The target is a putative bacterial pterin-4-alpha-carbinolamine dehydratase.

Target sequence: MARDTTKLTSEELYRFLGRYPLWKHEEGMLRRTYEAPNFLAGIEFVNRLAKVAEAADHHPDIDIRWRKVTLALVTHDAGGITSRDTELAAEADSLFAQVAVAS

Starting nanobody, numbered sequentially rather than by an antibody scheme: QVQLQESGGGLVQPGGSLRLSCAASGSVSNIFLQGWYRQDPGKGRELVALIDTGGSTDYAGSVKGRFTISRDNAKNTVYLEMSSLKPEDTAVYYCNAFVRVSETTSERFWGQGTQVTVSS

This is the structural model for those sequences.
Amino acid sequence: MARDTTKLTSEELYRFLGRYPLWKHEEGMLRRTYEAPNFLAGIEFVNRLAKVAEAADHHPDIDIRWRKVTLALVTHDAGGITSRDTELAAEADSLFAQVAVAS
Amino acid sequence: QVQLQESGGGLVQPGGSLRLSCAASGSVSNIFLQGWYRQDPGKGRELVALIDTGGSTDYAGSVKGRFTISRDNAKNTVYLEMSSLKPEDTAVYYCNAFVRVSETTSERFWGQGTQVTVSS
């Protein structure tokens, strides 16, 4: 069977955005910019995120500007945001919290 | 464009109660989700409670059973009834409204915050 590619309902999407207030809903995507304490912490965050994304077979767009890391998530196959996007976004928040403290 | 104004904060003893209010004005018909968040200095904003347009609610585990979110649609006002207050509830409380801007874009609006201090 295919991976979960069912688009979230508006209610589901807004519940996620309420629970994760630093994520934005823009251009049909979930987007968040993380500001790491330094460049190497930002790279460490990306390295940890990459492993989770690869294991989930679901990959964000990643933009790195010095110590700012911007993630954008959408499920192209579904034409919108799915639980795969919100789950990875939640994991990303957790990973960043670990990296920000450890640095 | 939505404007939010919090009120009702203050100093209260442990075990006490407070009622926070968040009055919304502007393009209020586009609001799909409202909530309360709180913030200690130097930390991120933590979810406290959410309410959607259908009246469904959600609470952070740390406040469940002690706090109640509600909405008065006629006044465009969301309330947070806080009881059994503890020192760890001390924070600046912010209300939030989540607004649909287009089919692909939503925007958050925040109030200016109201201080709640729980101390003997």

However plausible they seem, the structures and binding effects described here are computed, not measured.

What happens if the binder's Thr104 changes to Tyr? This CDR3 residue hydrogen-bonds through its backbone to the target's His25, Glu27 and Gly28, and rests against the last two.

Prediction: Binding is about the same, so the starting design remains the reference, the best design so far. Tyr keeps all these contacts, probably because the hydrogen bonds need no particular side chain.

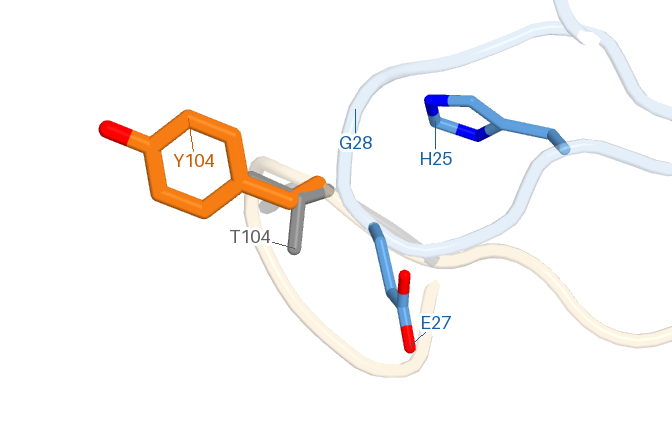
Thr104 to Tyr beside His25, Glu27 and Gly28, with the old side chain gray, the new one orange and target residues blue. Here and below, any dashes link polar atoms that lie close in one sampled model; the text counts only contacts that most of the models share.

In CDR2, Asp58 forms a salt bridge with Arg19 on a target helix. How does Asp58 to Asn fare?

Prediction: Predicted binding is much weaker, and the variant cannot be placed reliably on the target. Asn is close to Asp in size but neutral, which suggests that the negative charge matters here.

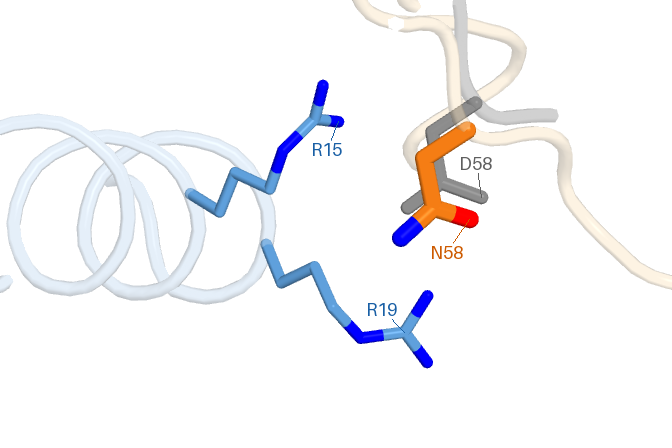
Asp58 to Asn, with the target's Arg15 and Arg19.

Phe32 in CDR1 lies against Tyr14 of the same target helix. What does Phe32 to Val do?

Prediction: The substitution is predicted to strengthen binding, and this variant becomes the reference. Val also touches Tyr14, so the contacts do not explain the gain. A compact hydrophobic group may simply fit more easily beside that ring.

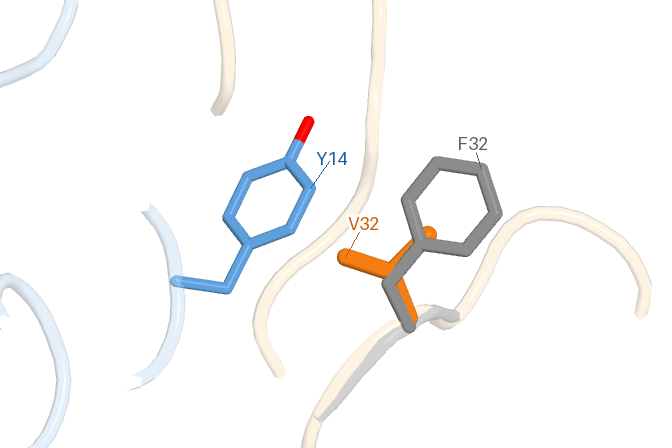
Phe32 to Val, with the target's Tyr14.

Ser106 in CDR3 hydrogen-bonds to the target's Tyr14 and His25, and sits against His25, pairing with its backbone too. What follows from Ser106 to Tyr?

Prediction: Predicted affinity is far lower, and no dependable bound arrangement emerges. Tyr still has a hydroxyl, but carries it on a large ring that probably cannot fit where CDR3 runs so close to the target strand.

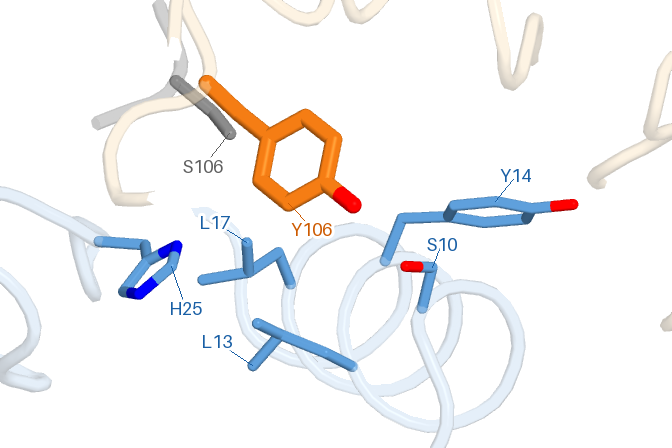
Ser106 to Tyr, with the target's Ser10, Leu13, Tyr14, Leu17 and His25.

Arg108, also in CDR3, hydrogen-bonds to the target backbone at Leu17, Tyr20, Pro21 and Trp23, and leans on Leu17 and Pro21. What is the effect of Arg108 to Pro?

Prediction: Binding is essentially unchanged, and the reference keeps Arg. Pro makes no lasting contact with the target, and the binder's Phe98 loses its contact with Tyr14. The contacts do not explain why these losses cost so little.

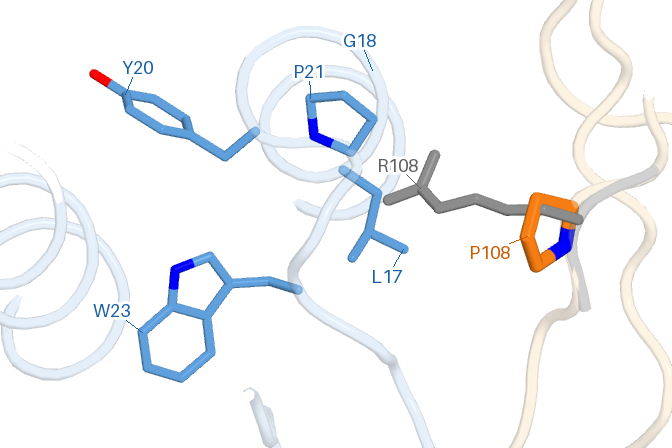
Arg108 to Pro, with the target's Leu17, Gly18, Tyr20, Pro21 and Trp23.

And Arg108 to Trp, replacing the same hydrogen bonds to the target backbone?

Prediction: This substitution is predicted to weaken binding greatly, leaving the binder's placement uncertain. Since Pro gives up those bonds without penalty, their loss is an unlikely cause. More probably, the broad, rigid ring does not fit where a slender, flexible Arg does.

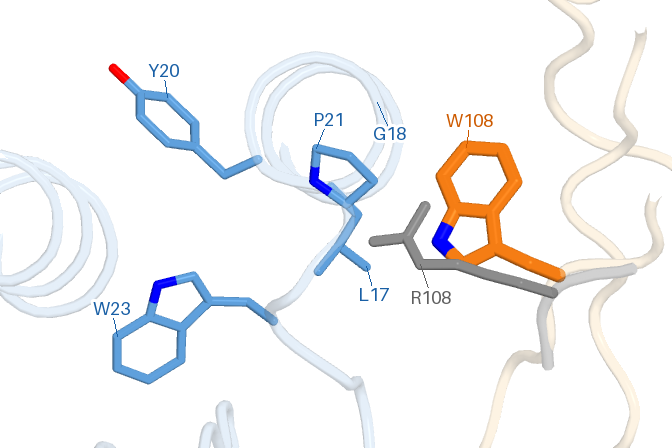
Arg108 to Trp, with the target's Leu17, Gly18, Tyr20, Pro21 and Trp23.

Thr104 still meets the target's His25, Glu27 and Gly28. How does Thr104 to Tyr behave now that Val32 is present?

Prediction: Predicted affinity is again about level, and Thr stays. Tyr preserves the local contacts, while the binder's Ser106 now also rests against Tyr14. The ring appears to be accommodated without adding anything useful.

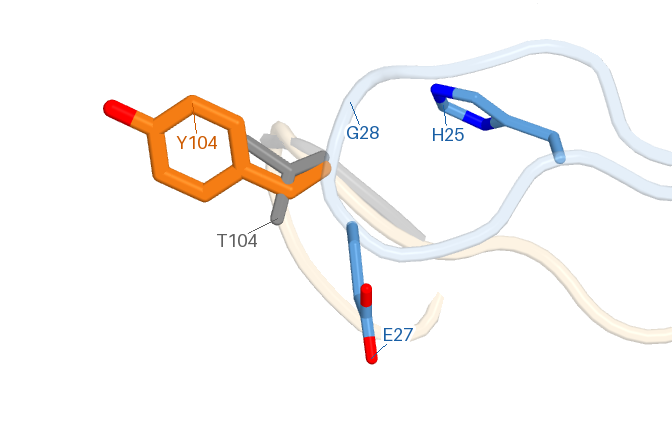
Thr104 to Tyr, with the target's His25, Glu27 and Gly28.

Consider again Ser106, with its hydrogen bonds to the target's Tyr14 and His25. What about Ser106 to Gly?

Prediction: Predicted binding is far weaker. Gly only grazes Tyr14, and the bonds from this position to His25 are gone. Thr104 no longer rests on Glu27 and Arg108 loses its bond to Trp23, although the binder's Arg100 now lies against Tyr14. With both Gly and Tyr faring poorly, the site seems to need a small hydrogen-bonding side chain that steadies the loop.

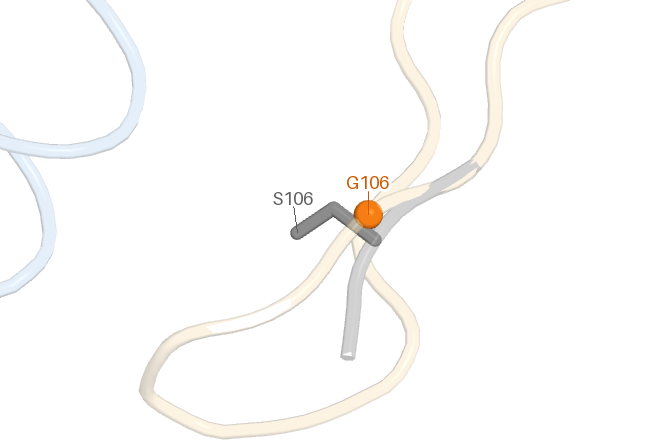
Ser106 to Gly, with the old binder laid onto the new pose and no target residue near enough to draw.

Thr104 bonds to the target through its backbone and nestles against Glu27 and Gly28. What does Thr104 to Gly do?

Prediction: Binding is little changed, and the reference stands. Gly keeps the backbone hydrogen bonds but not the close packing, supporting the idea that the main chain does the work here. Elsewhere, the binder's Asp52 loses a salt bridge to Arg15 and Ser106 loses a backbone bond to His25, at no evident cost.

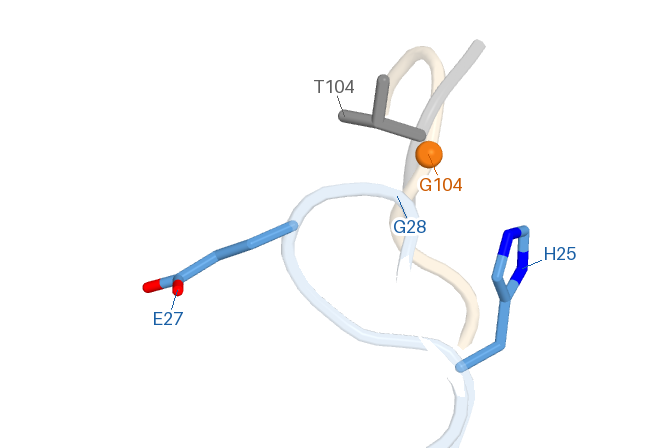
Thr104 to Gly, with the target's His25, Glu27 and Gly28.

In the current reference, Asp58 forms salt bridges with the target's Arg15 and Arg19. What comes of Asp58 to Glu?

Prediction: Predicted affinity is higher, and Glu58 joins Val32 in the new reference. Glu keeps the salt bridges and also lies against both arginines. Taken with the Asn variant, this suggests that the charge is needed and that an extra methylene group brings a snugger fit.

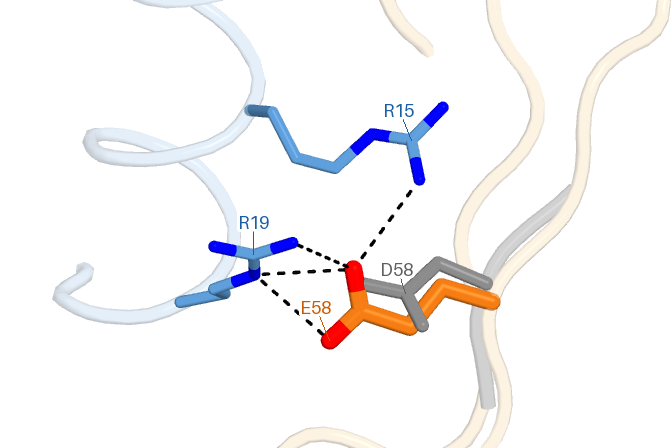
Asp58 to Glu, with the target's Arg15 and Arg19.

Thr105 in CDR3 touches the target's Glu26 and hydrogen-bonds to the backbone of Glu27. How does Thr105 to Ser compare?

Prediction: The two are predicted to bind similarly, and Thr is retained. Ser keeps the hydrogen bond but loses the Glu26 contact, and Thr104 no longer rests on Glu27. The methyl group of Thr105 apparently contributes little.

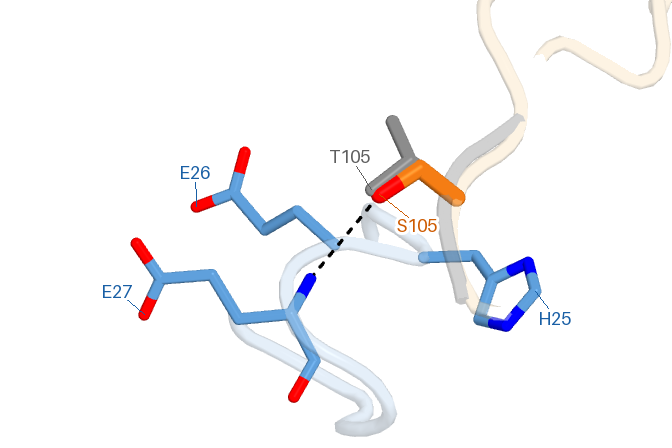
Thr105 to Ser, with the target's His25, Glu26 and Glu27.

Glu103 in CDR3 only brushes the target's His25. What happens with Glu103 to Asn?

Prediction: Predicted binding holds steady, so the substitution is not kept. Asn is just as marginal to the interface. Unlike the acid at position 58, this one has no salt bridge with the target, which probably makes its charge dispensable.

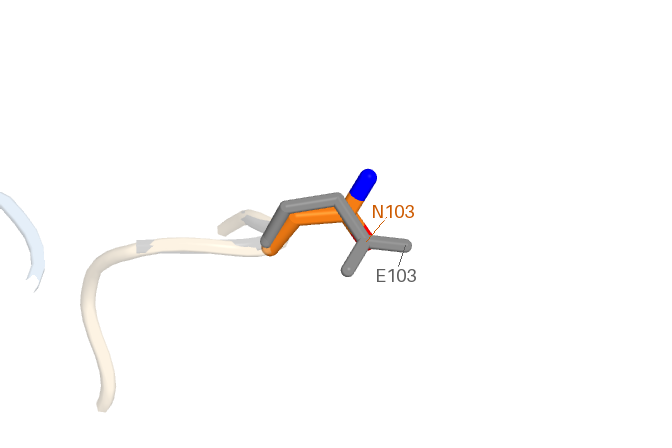
Glu103 to Asn, with no target residue near enough to draw.

What of Thr104 to Ser, where the backbone bonds to the target's His25, Glu27 and Gly28 and the residue lies against the last two?

Prediction: There is no appreciable change in predicted affinity, and Thr remains. Ser keeps the hydrogen bonds and rests on Glu27, though not on Gly28. As with Gly, reduced packing seems to matter little.

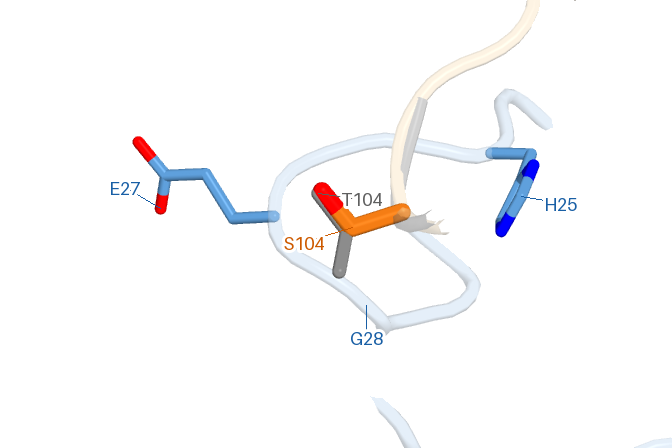
Thr104 to Ser, with the target's His25, Glu27 and Gly28.

Thr104 sits directly against the target's acidic Glu27, as well as Gly28. What does Thr104 to Asp do?

Prediction: Binding is comparable, and the reference is unchanged. Asp retains both the backbone bonds and the packing. Like charges might be expected to repel, but the carboxylates may be able to turn away from each other into solvent.

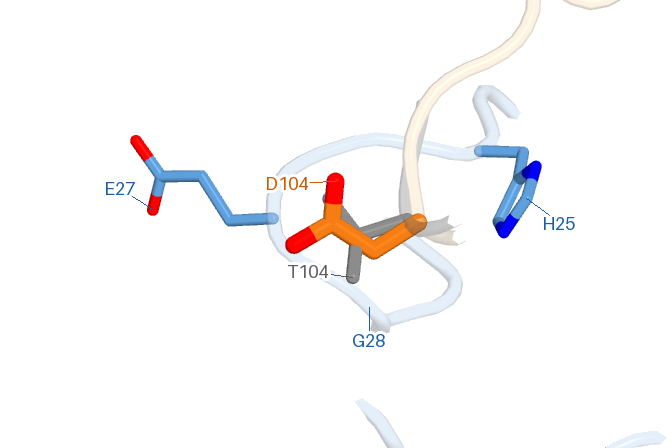
Thr104 to Asp, with the target's His25, Glu27 and Gly28.

Phe98 in CDR3 rests on Leu17 of the target helix. How does Phe98 to Ile turn out?

Prediction: Predicted binding is much stronger, and Ile98 is carried forward with Val32 and Glu58. Ile keeps the contact with Leu17, and the binder's Arg108 also settles against that residue, which it does not do in the preceding reference. A smaller, branched side chain may fit Leu17 better and leave room for Arg108.

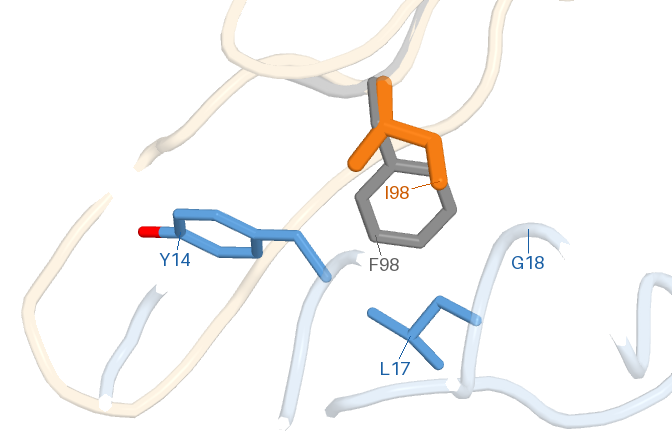
Phe98 to Ile, with the target's Tyr14, Leu17 and Gly18.

Asp52 in CDR2 makes a salt bridge with the target's Arg15. What is the result of Asp52 to Tyr?

Prediction: The substitution is predicted to weaken binding sharply, and no trustworthy complex is obtained. Tyr removes the charge and adds bulk at once. Because the Thr104 to Gly variant loses this salt bridge without penalty, crowding by the ring may be an important part of the cause.

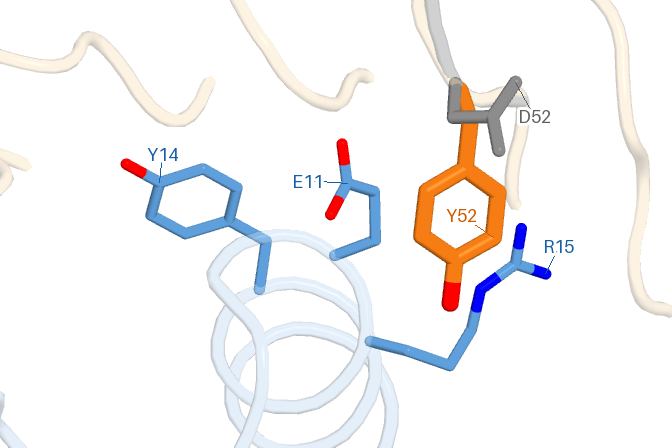
Asp52 to Tyr, with the variant laid onto the earlier design's pose beside the target's Glu11, Tyr14 and Arg15.

Thr57 in CDR2 makes only glancing contact with the target's Arg15. What does Thr57 to Tyr bring?

Prediction: Predicted affinity is about the same, and Thr stays. Tyr hardly reaches Arg15 either, so this position probably lies far enough toward the edge to take a ring without using it.

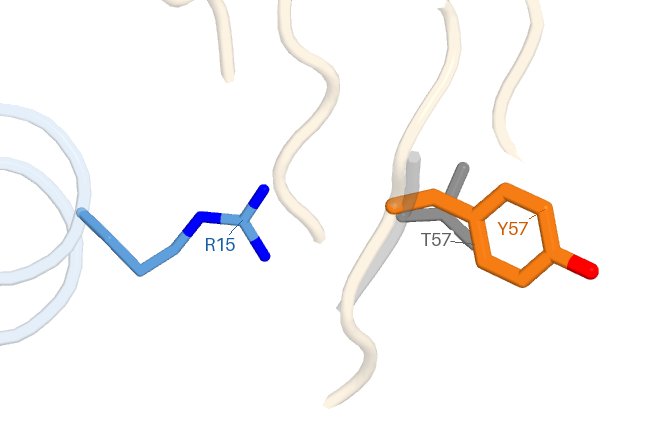
Thr57 to Tyr, with the target's Arg15.

And Glu103 to Gly, at the residue that skims the target's His25?

Prediction: Binding is effectively unchanged, and Glu is kept. Gly has the same faint contact with His25. Together with the Asn variant, this suggests that the side chain has little role in recognition.

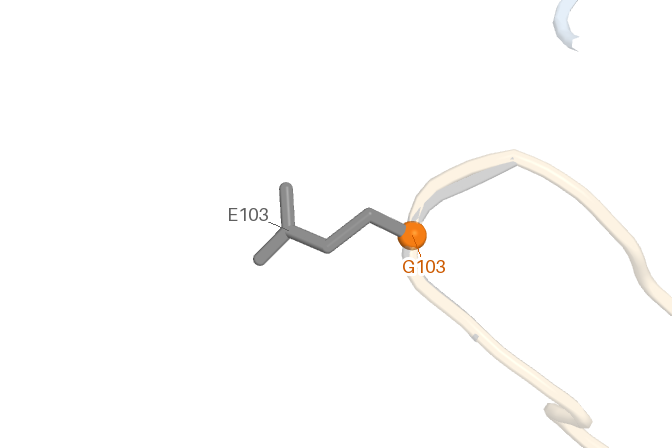
Glu103 to Gly, with no target residue near enough to draw.

The best design overall combines Phe32 to Val, Asp58 to Glu and Phe98 to Ile. Its interface is modelled with confidence, and its predicted binding is much stronger than that of the starting nanobody.

Final sequence: QVQLQESGGGLVQPGGSLRLSCAASGSVSNIVLQGWYRQDPGKGRELVALIDTGGSTEYAGSVKGRFTISRDNAKNTVYLEMSSLKPEDTAVYYCNAIVRVSETTSERFWGQGTQVTVSS

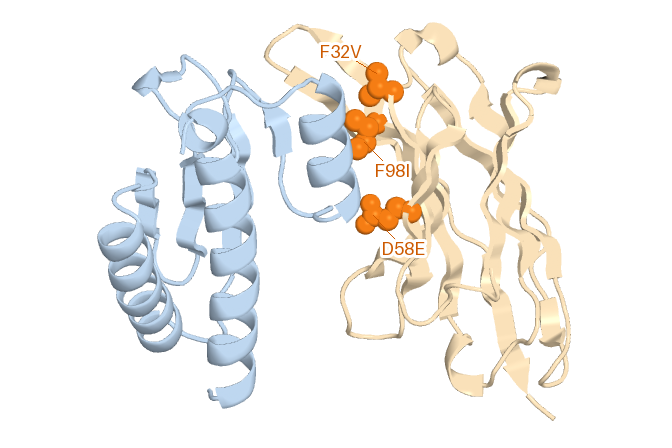
The whole final complex, with the target pale blue, the binder pale orange and the side chains that differ from the start as orange spheres.

What, then, does this target want from a binder? Against Tyr14 and Leu17 on its helix, the predictions favor branched aliphatic side chains over Phe, with Val at binder position 32 and Ile at 98. Facing Arg15 and Arg19 they favor acids, with Asp at 52 and Glu at 58. The binder's Leu33, Tyr37, Leu47, Leu50 and Trp110 complete the modelled contact with the helix and Pro21, but remain untested.

Along the target's stretch from His25 to Gly28, the predictions favor a CDR3 held by backbone hydrogen bonds, with a small, polar Ser at 106. Position 104 accepts very different side chains while its backbone bonds persist, and the substitutions tried at 57, 103 and 105 make little difference. Position 108 accepts Arg or Pro. The changes to avoid, by these predictions, are neutral Asn at 58, Gly at 106, and bulky aromatic rings at 52, 106 and 108.